Side-chain swaps in a minibinder against a DUF2764 family protein

The target was a DUF2764 family protein from Spirochaetales.

Target sequence: MGTWYYLLSQLPSFSVTSERAPLPVTEKYFLELCSRFLDAKSMKILESVSLEPPRNGRKTGSAFLDAWYETERELRCALARIRALKLKKEFDMSDVSVPPDIAQIARTACGMDSPLAAEQYLNEVRINMIDRFAPLDAFSTDAVYAYALKLKLALRMRSFSEEAGSASYRTIYDKILGESI

Starting binder: SSRSAYELFDFLDSDILLQLALHDIIEKIKRGEVDPENVAKRVVDILAEKKGFDNKEEMIEILTEYLKQFEGQ

Backbone model:
Amino acid sequence: MGTWYYLLSQLPSFSVTSERAPLPVTEKYFLELCSRFLDAKSMKILESVSLEPPRNGRKTGSAFLDAWYETERELRCALARIRALKLKKEFDMSDVSVPPDIAQIARTACGMDSPLAAEQYLNEVRINMIDRFAPLDAFSTDAVYAYALKLKLALRMRSFSEEAGSASYRTIYDKILGESI
Amino acid sequence: SSRSAYELFDFLDSDILLQLALHDIIEKIKRGEVDPENVAKRVVDILAEKKGFDNKEEMIEILTEYLKQFEGQ
């Protein structure tokens, strides 16, 4: 309870969307700092935090993470539906209900001029959903998980800017084209 | 088959470098410079190495049809 206040006061603010601004912390430093203050259960939850929702749909022990993951699953389902409808494939997932606002986000992304613009739009939506589900108690362990998600999104958004022309990108690009490395 | 489509796009959404590379290669598909089927095969091969799934042929079919929609744009 009180130890989260001290931890959160040590964490620097950062802009998630500013692709060129350096991040004030690494994931390694963040996890090390958290390990000094969180109990073992909360730390296990933190170590499992991911931008990919758990595939088995199991609850995480955090209502915040569960809500954010469910929204991400709904978004991925809505995107897949639009892509599959263009292929005129029959849907096994017809019984999955997607909220109208999530369905509209997916339609907007799929209607964009470029896949890069769509990716940028979707990642901004993901950031906004973290803020939408953010805990009212800014000193709960869920505030630490929200910080973790934002840090992961910031790294993802910066990785394209930093890795334009990178060896890793070029290796994958050449593999897809069938060119030897 | 719609379950395989969902899984394919879910895997792609989880791999930022693959997604970015495929994004750039779609521009080549639009210009007719590369064959969508060959691209789909290689993308699914990369995903299979990382994710370990067994419906590879079905995913190649789905991704090929998806990529073909960009031809001539």
């Amino acid at each position: 309870m009180g130890t989260w206040y001290y931890l959160l006061s040590q964490l620097p603010s950062f802009s998630v969307t500013s692709e060129r601004a350096p991040l004030p912390v690494t994931e390694k430093y963040f996890l090390e700092l958290c390990s000094r203050f969180l109990d073992a259960k909360s730390m296990k939850i933190l170590e499992s935090v991911s931008l990919e929702p758990p595939r088995n749909g199991r609850k995480t022990g955090s209502a915040f993470l569960d809500a954010w993951y469910e929204t991400e699953r709904e978004l991925r389902c809505a995107l897949a539906r639009i892509r599959a409808l263009k292929l005129k494939k029959e849907f096994d997932m017809s019984d999955v209900s997607v909220p109208p606002d999530i369905a509209q986000i997916a339609r907007t992304a799929c209607g964009m001029d470029s896949p890069l613009a769509a990716e940028q739009y979707l990642n901004e939506v993901r950031i906004n959903m973290i803020d939408r589900f953010a805990p009212l108690d800014a000193f709960s362990t869920d505030a630490v998980y929200a910080y973790a998600l934002k840090l992961k999104l910031a790294l993802r958004m910066r990785s394209f800017s930093e890795e334009a022309g990178s060896a890793s990108y070029r290796t994958i690009y050449d593999k897809i084209l069938g060119e030897s490395i | 088959s719609s379950r395989s489509a969902y899984e394919l796009f879910d895997f792609l959404d989880s791999d930022i470098l693959l997604q970015l590379a495929l994004h750039d290669i779609i521009e080549k598909i639009k210009r007719g410079e590369v064959d969508p089927e060959n691209v789909a095969k290689r993308v699914v091969d990369i995903l299979a190495e990382k994710k370990g799934f067994d419906n590879k042929e079905e995913m190649i079919e789905i991704l090929t049809e998806y990529l073909k929609q960009f031809e001539g744009q």

All structures and binding outcomes here were computed predictions, and none was measured.

1. The first candidate made the swaps D10P+L22A+K28E in the starting binder, which served as the reference. Asp10 had formed a salt bridge with target Arg76, Leu22 had grazed target Ile176, and Lys28 had rested on target Leu177. For binding to the target, the combination was predicted to be strongly detrimental, and it was dropped. No reliable bound arrangement emerged, so the new contacts were unknown. Proline may have distorted the first helix while removing the salt bridge, but no single swap could be blamed.

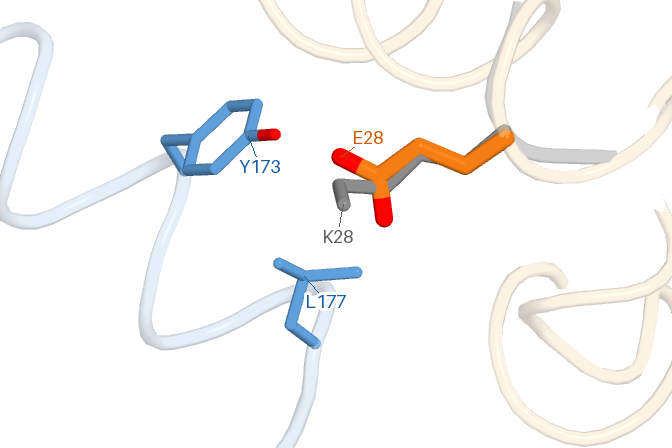
K28E overlaid on the reference's pose near target Tyr173 and Leu177, with the old side chain gray, the new one orange and target residues blue. Throughout, dashed lines are the polar contacts of just the one model drawn; the discussion ignores those that don't recur across predictions.

2. F9W enlarged a ring in the binder's first helix that lay against target Arg83. The model suggested that this left affinity about where it was, so Phe9 stayed. Tryptophan touched target Ala80 as well as Arg83, but phenylalanine apparently already supplied the useful packing.

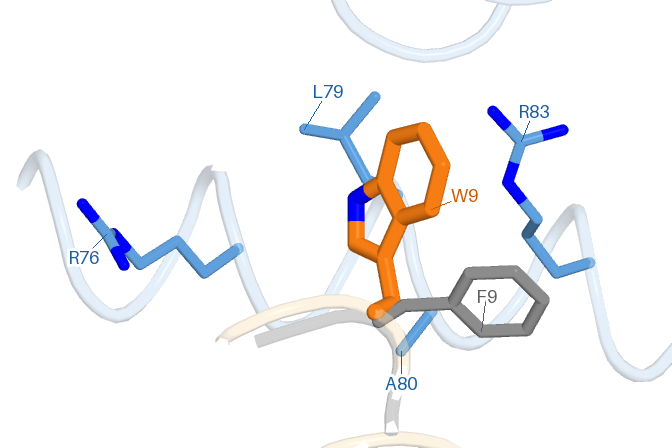
F9W beside target Arg76, Leu79, Ala80 and Arg83.

3. Next came Y6F+S14Q+L17I. Tyr6 had covered target Cys77 and Ala80, Ser14 had hydrogen-bonded to target Glu52 and Arg76, and Leu17 had sat against target Tyr169 and Ile172. Binding-wise, the candidate was predicted to be improved, and it became the reference. Phe6 added target Phe91, Gln14 lay against both of serine's partners, and Ile17 added target Ser168. Binder Ile16 and Leu20 also reached target Pro115. A broadly closer fit was the likely benefit, though the swaps' contributions could not be separated.

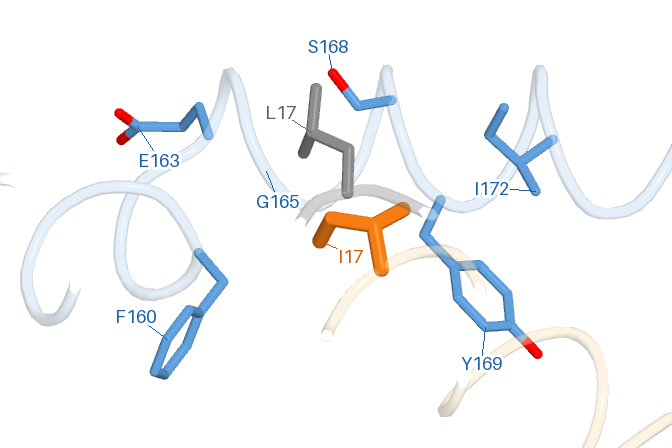
L17I among target Phe160, Ser168, Tyr169 and Ile172.

4. Before L20F+L22N+Q69E, Leu20 contacted target Pro115, Leu116 and Tyr169, Leu22 skimmed target Ile176, and Gln69 hydrogen-bonded to the backbone of target Lys86. The set was computed to be very detrimental to binding and was discarded. Phe20 missed Leu116, Glu69 lost the backbone bond, and binder Asp10 lost its salt bridge to target Arg76. Glutamate cannot donate a hydrogen bond as glutamine does, and Asn22, still hardly touching the target, may have unsettled the binder's own packing.

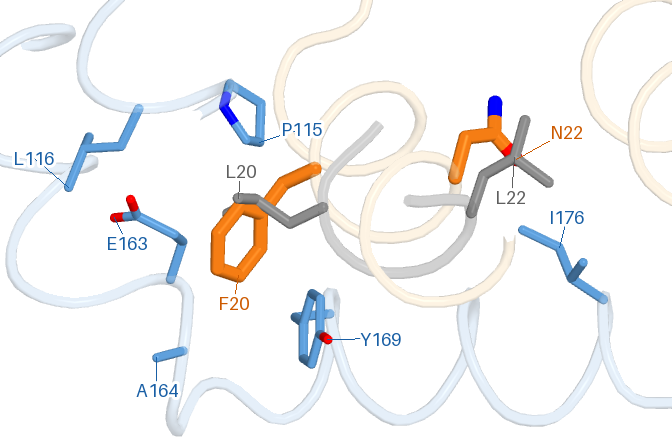
L20F and L22N with target Pro115, Leu116, Tyr169 and Ile176.

5. S2D+I16Q+V34L changed Ser2, which touched target Phe91; Ile16, which nestled against target Pro115, Glu119 and Phe160; and Val34, a loop residue just reaching target Leu177. The model put affinity far lower than before, and the reference stood. Asp2 had no lasting contact, Gln16 lay against target Arg156 and Phe160, and Leu34 settled onto Leu177. Placing a polar amide in a partly hydrophobic site at position 16 was one plausible cost.

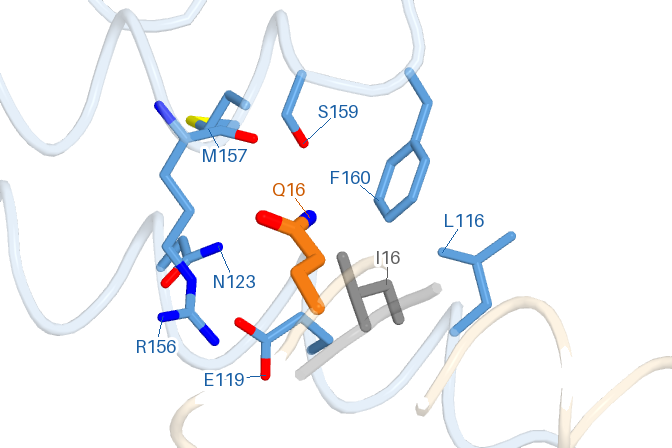
I16Q near target Glu119, Arg156 and Phe160.

6. Q14H+H23Q+I62A replaced Gln14, against target Glu52 and Arg76; His23, against target Pro115; and Ile62, at the edge of target Leu87. Predicted binding was severely impaired, so none was kept. His14 hydrogen-bonded to Arg76 but left Glu52, the other two positions kept their contacts, and binder Ile16 slipped off target Glu119. These modest shifts did not fully explain the drop; alanine might also have left a cavity within the binder.

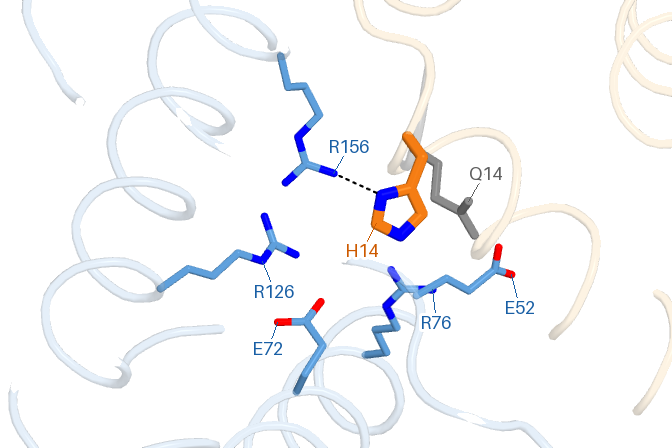
Q14H with target Glu52, Glu72, Arg76, Arg126 and Arg156.

7. D13N neutralized an aspartate that formed a salt bridge with target Arg83 and, through its backbone, a hydrogen bond with target Arg156. For binding, the swap was predicted to be beneficial, and it entered the reference. Asn13 hydrogen-bonded to Arg83, binder Glu65 gained contact with target Leu87, and binder Lys51 lost its salt bridge to target Glu52. A neutral amide may have satisfied the arginine while being easier to strip of water than a carboxylate.

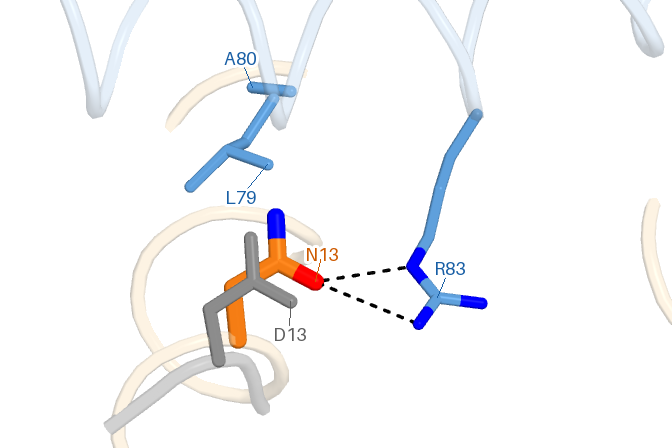
D13N beside target Leu79, Ala80 and Arg83.

8. F6Y restored the hydroxyl to the binder ring covering target Cys77, Ala80 and Phe91. Modelled affinity stayed roughly where it was, and Phe6 was retained. Tyr6 kept those partners and added target Met93, while a few contacts elsewhere lapsed. Either ring seemed adequate, suggesting that the gain in candidate 3 owed more to its other swaps.

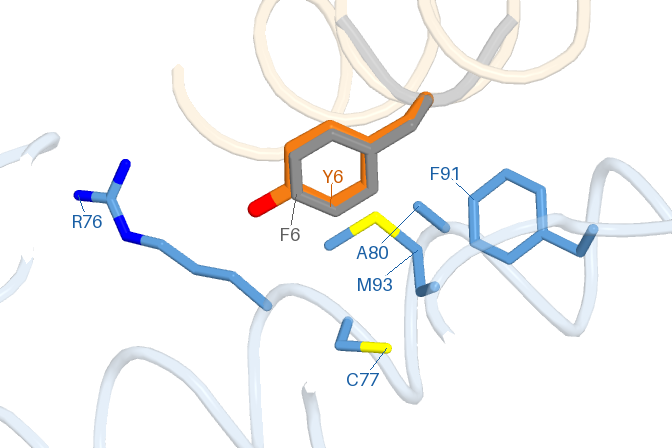
F6Y against target Cys77, Ala80, Phe91 and Met93.

9. L18D altered a leucine in the binder's second helix that leaned on target Ile176. Binding-wise, the variant was computed to be badly impaired, and Leu18 stayed. Asp18 only brushed target Ile172, and binder Gln14 lost its hold on target Arg76. A short, charged side chain probably suited this pair of isoleucines poorly, since they offered nothing to compensate for burying it.

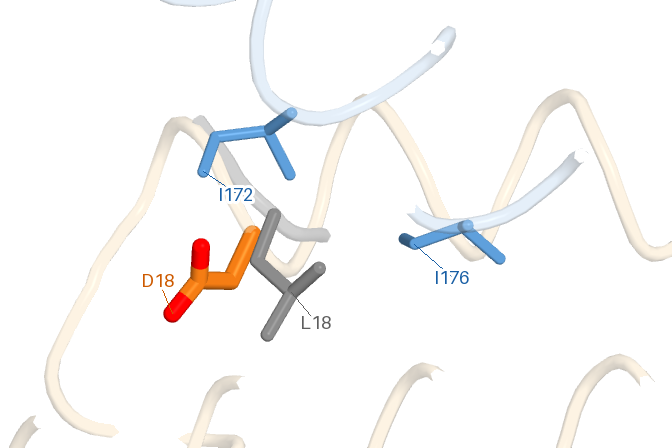
L18D next to target Ile172 and Ile176.

10. Q19R replaced a binder glutamine that hydrogen-bonded to target Arg83. The predicted effect on binding was detrimental, and the swap was set aside. Arg19 made a salt bridge with target Glu119 but brought its positive charge close to Arg83. Repulsion and the lost hydrogen bond likely outweighed the new pairing.

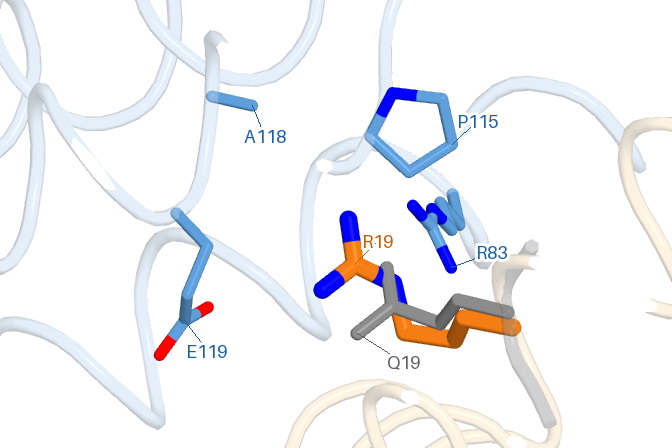
Q19R with target Arg83, Pro115 and Glu119.

11. D10E lengthened by one carbon the binder acid lying against target Arg76. The model suggested much lower affinity, so Asp10 remained. Glu10 left Arg76 and scarcely reached target Ala80, while binder Tyr66 and Gln69 lost contacts with target Lys86. With the charge unchanged, the shorter side chain's geometry appeared to be what mattered.

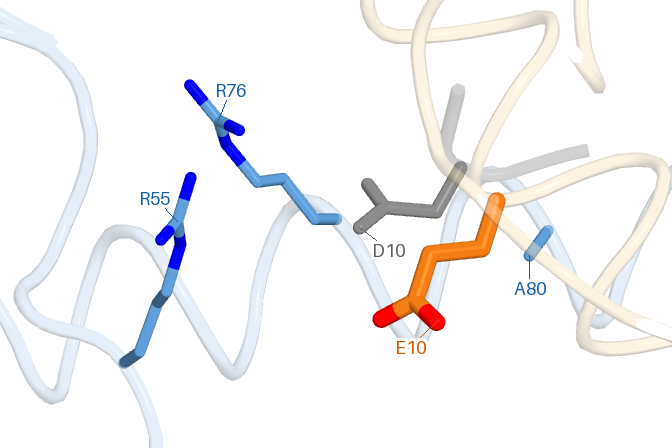
D10E near target Arg55, Arg76 and Ala80.

12. R42I changed an arginine in the binder's third helix that lay along target Ile176, Leu177 and Gly178 and hydrogen-bonded to the backbone of the first two. Binding was predicted to be impaired, and the reference held. Ile42 touched target Lys175, Ile176 and Glu179, while binder Ile17 and Leu18 each lost some nearby packing. Isoleucine's side chain cannot donate hydrogen bonds, which probably loosened the grip on the end of this target helix.

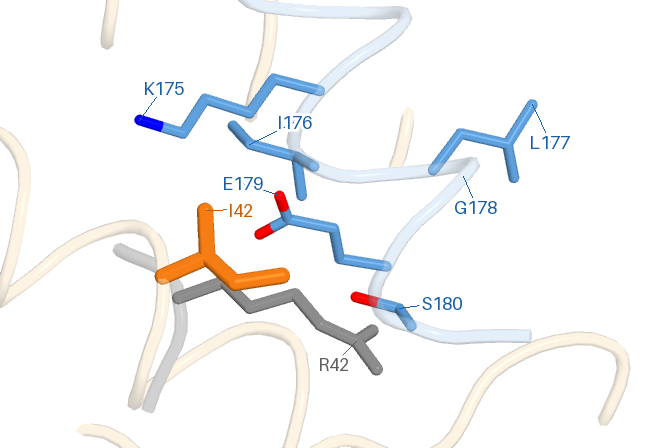
R42I alongside target Lys175, Ile176, Leu177, Gly178 and Glu179.

13. Q19F put an aromatic ring where Gln19 hydrogen-bonded to target Arg83. It was computed to be highly detrimental to binding and was not kept. Phe19 rested on target Pro115 with no bond to Arg83, and binder Phe9 came away from target Ala80 and Ala84. The ring presumably both deprived the arginine of a partner and displaced the binder's first helix.

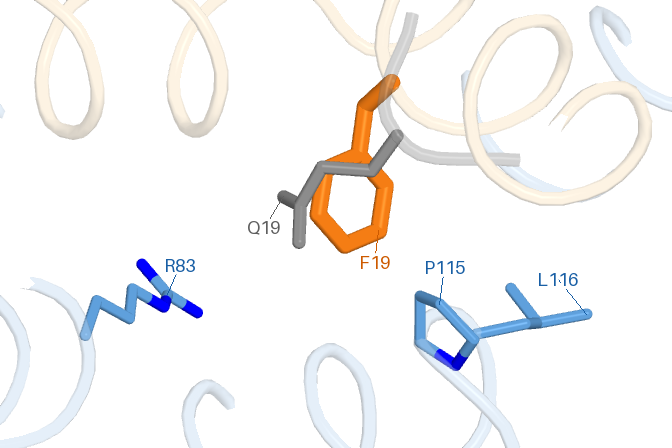
Q19F beside target Arg83, Pro115 and Leu116.

14. R42Y+E49A+E65H replaced Arg42, bonded to the backbone of target Ile176 and Leu177; Glu49, in marginal contact with target Lys175; and Glu65, which touched target Leu87 and paired with target Lys89. Modelled affinity ended far below that of the reference, which stayed. Tyr42 packed without the backbone bonds, Ala49 made no stable contact, and His65 kept only Leu87. The lost polar interactions were a likely cause, consistent with R42I, though each swap's share was unknown.

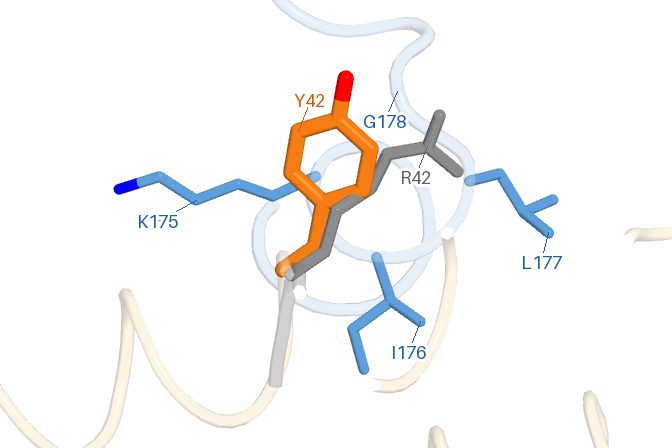
R42Y with target Lys175, Ile176, Leu177 and Gly178.

15. Q19N shortened the binder amide that hydrogen-bonded to target Arg83. Binding-wise, the variant was predicted to be improved, and it became the reference. Asn19 kept the bond and also touched target Pro115, while binder Leu12 closed onto Arg83. Taken with the arginine and phenylalanine results, this suggested a tight site favoring a small, neutral hydrogen-bond acceptor.

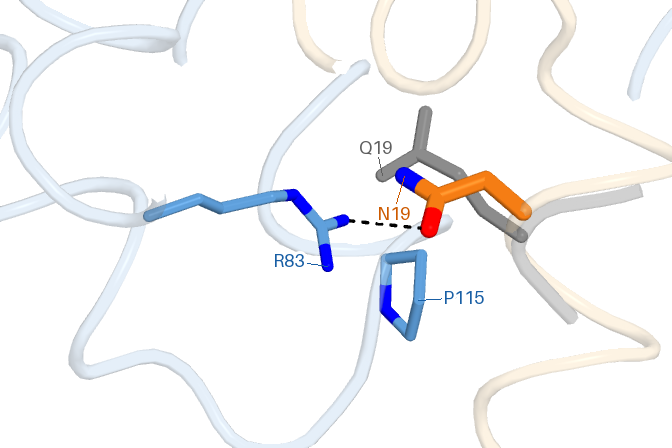
Q19N with target Arg83 and Pro115.

16. L20D introduced a charge where Leu20 met target Pro115, Leu116 and Tyr169. For binding, it was predicted to be about neutral, and Leu20 was retained. Asp20 still contacted Pro115 and Tyr169, and binder His23 gained a hydrogen bond to the backbone of target Asp113. That bond may have offset the lost packing, or this position may have been more open to water than position 18.

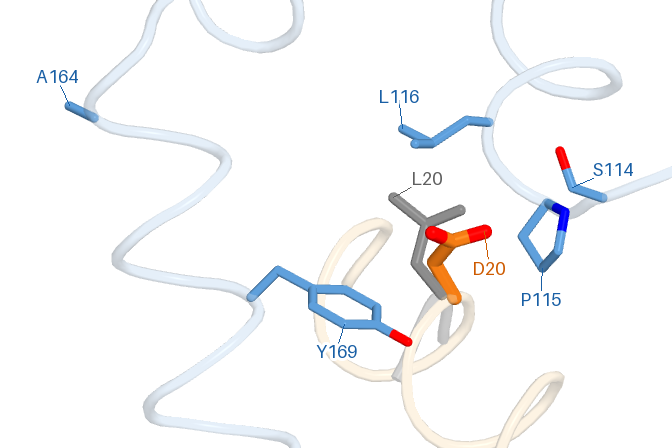
L20D among target Ser114, Pro115, Leu116 and Tyr169.

17. I17Y+L20I+E65Q changed Ile17, against target Ser168, Tyr169 and Ile172; Leu20, against target Pro115, Leu116 and Tyr169; and Glu65, against target Leu87. The model indicated lower affinity, and the swaps were dropped. Tyr17 left Ile172, reached target Phe160 and Gly165, and hydrogen-bonded to the backbone of target Ser159. Ile20 lost Leu116, Gln65 kept Leu87, and binder Asn19 came off Pro115. The larger ring may have shifted the binder's second helix, but it was not tested alone.

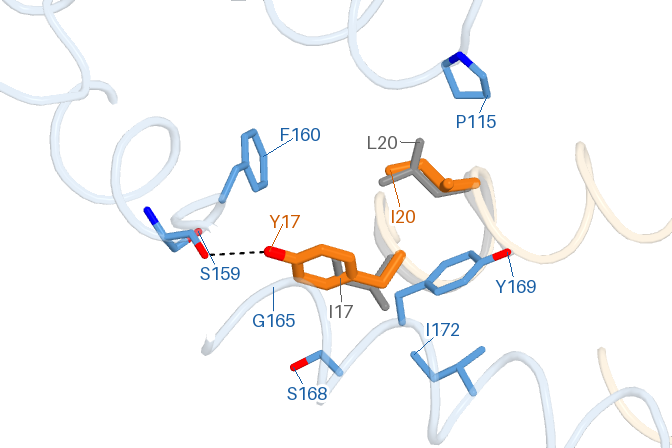
I17Y and L20I with target Pro115, Ser159, Phe160, Tyr169 and Ile172.

The best design was candidate 15, carrying Y6F+D13N+S14Q+L17I+Q19N. It was predicted to bind far better than the starting binder, with a confidently modelled interface.

Final sequence: SSRSAFELFDFLNQDIILNLALHDIIEKIKRGEVDPENVAKRVVDILAEKKGFDNKEEMIEILTEYLKQFEGQ

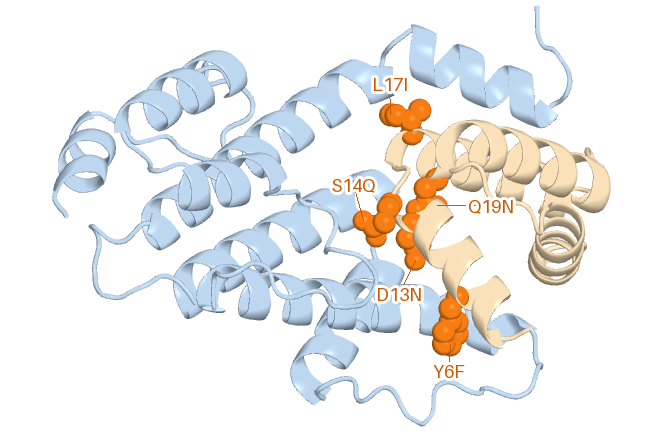
The whole final complex, with the target pale blue, the binder pale orange and side chains that differ from the start as orange spheres.

Overall, the predictions favored a hydrophobic binder face, built from Ile17, Leu18, Ala21 and Ile25, against target Tyr169, Ile172, Tyr173 and Ile176, with binder Ile16 on target Phe160. They preferred arginine at binder position 42, bonded to the target backbone at Ile176 and Leu177. Around target Arg83 they favored short, neutral amides at binder positions 13 and 19, and beside target Arg76 an aspartate at position 10, accompanied in the best design by Gln14. The aromatic positions allowed some choice, with Phe or Tyr at 6 and Phe or Trp at 9, and position 20 tolerated aspartate. The changes they most clearly disfavored were an acid at 18, a longer acid at 10, a bulky or positive side chain at 19, and loss of the backbone hydrogen bonds at 42.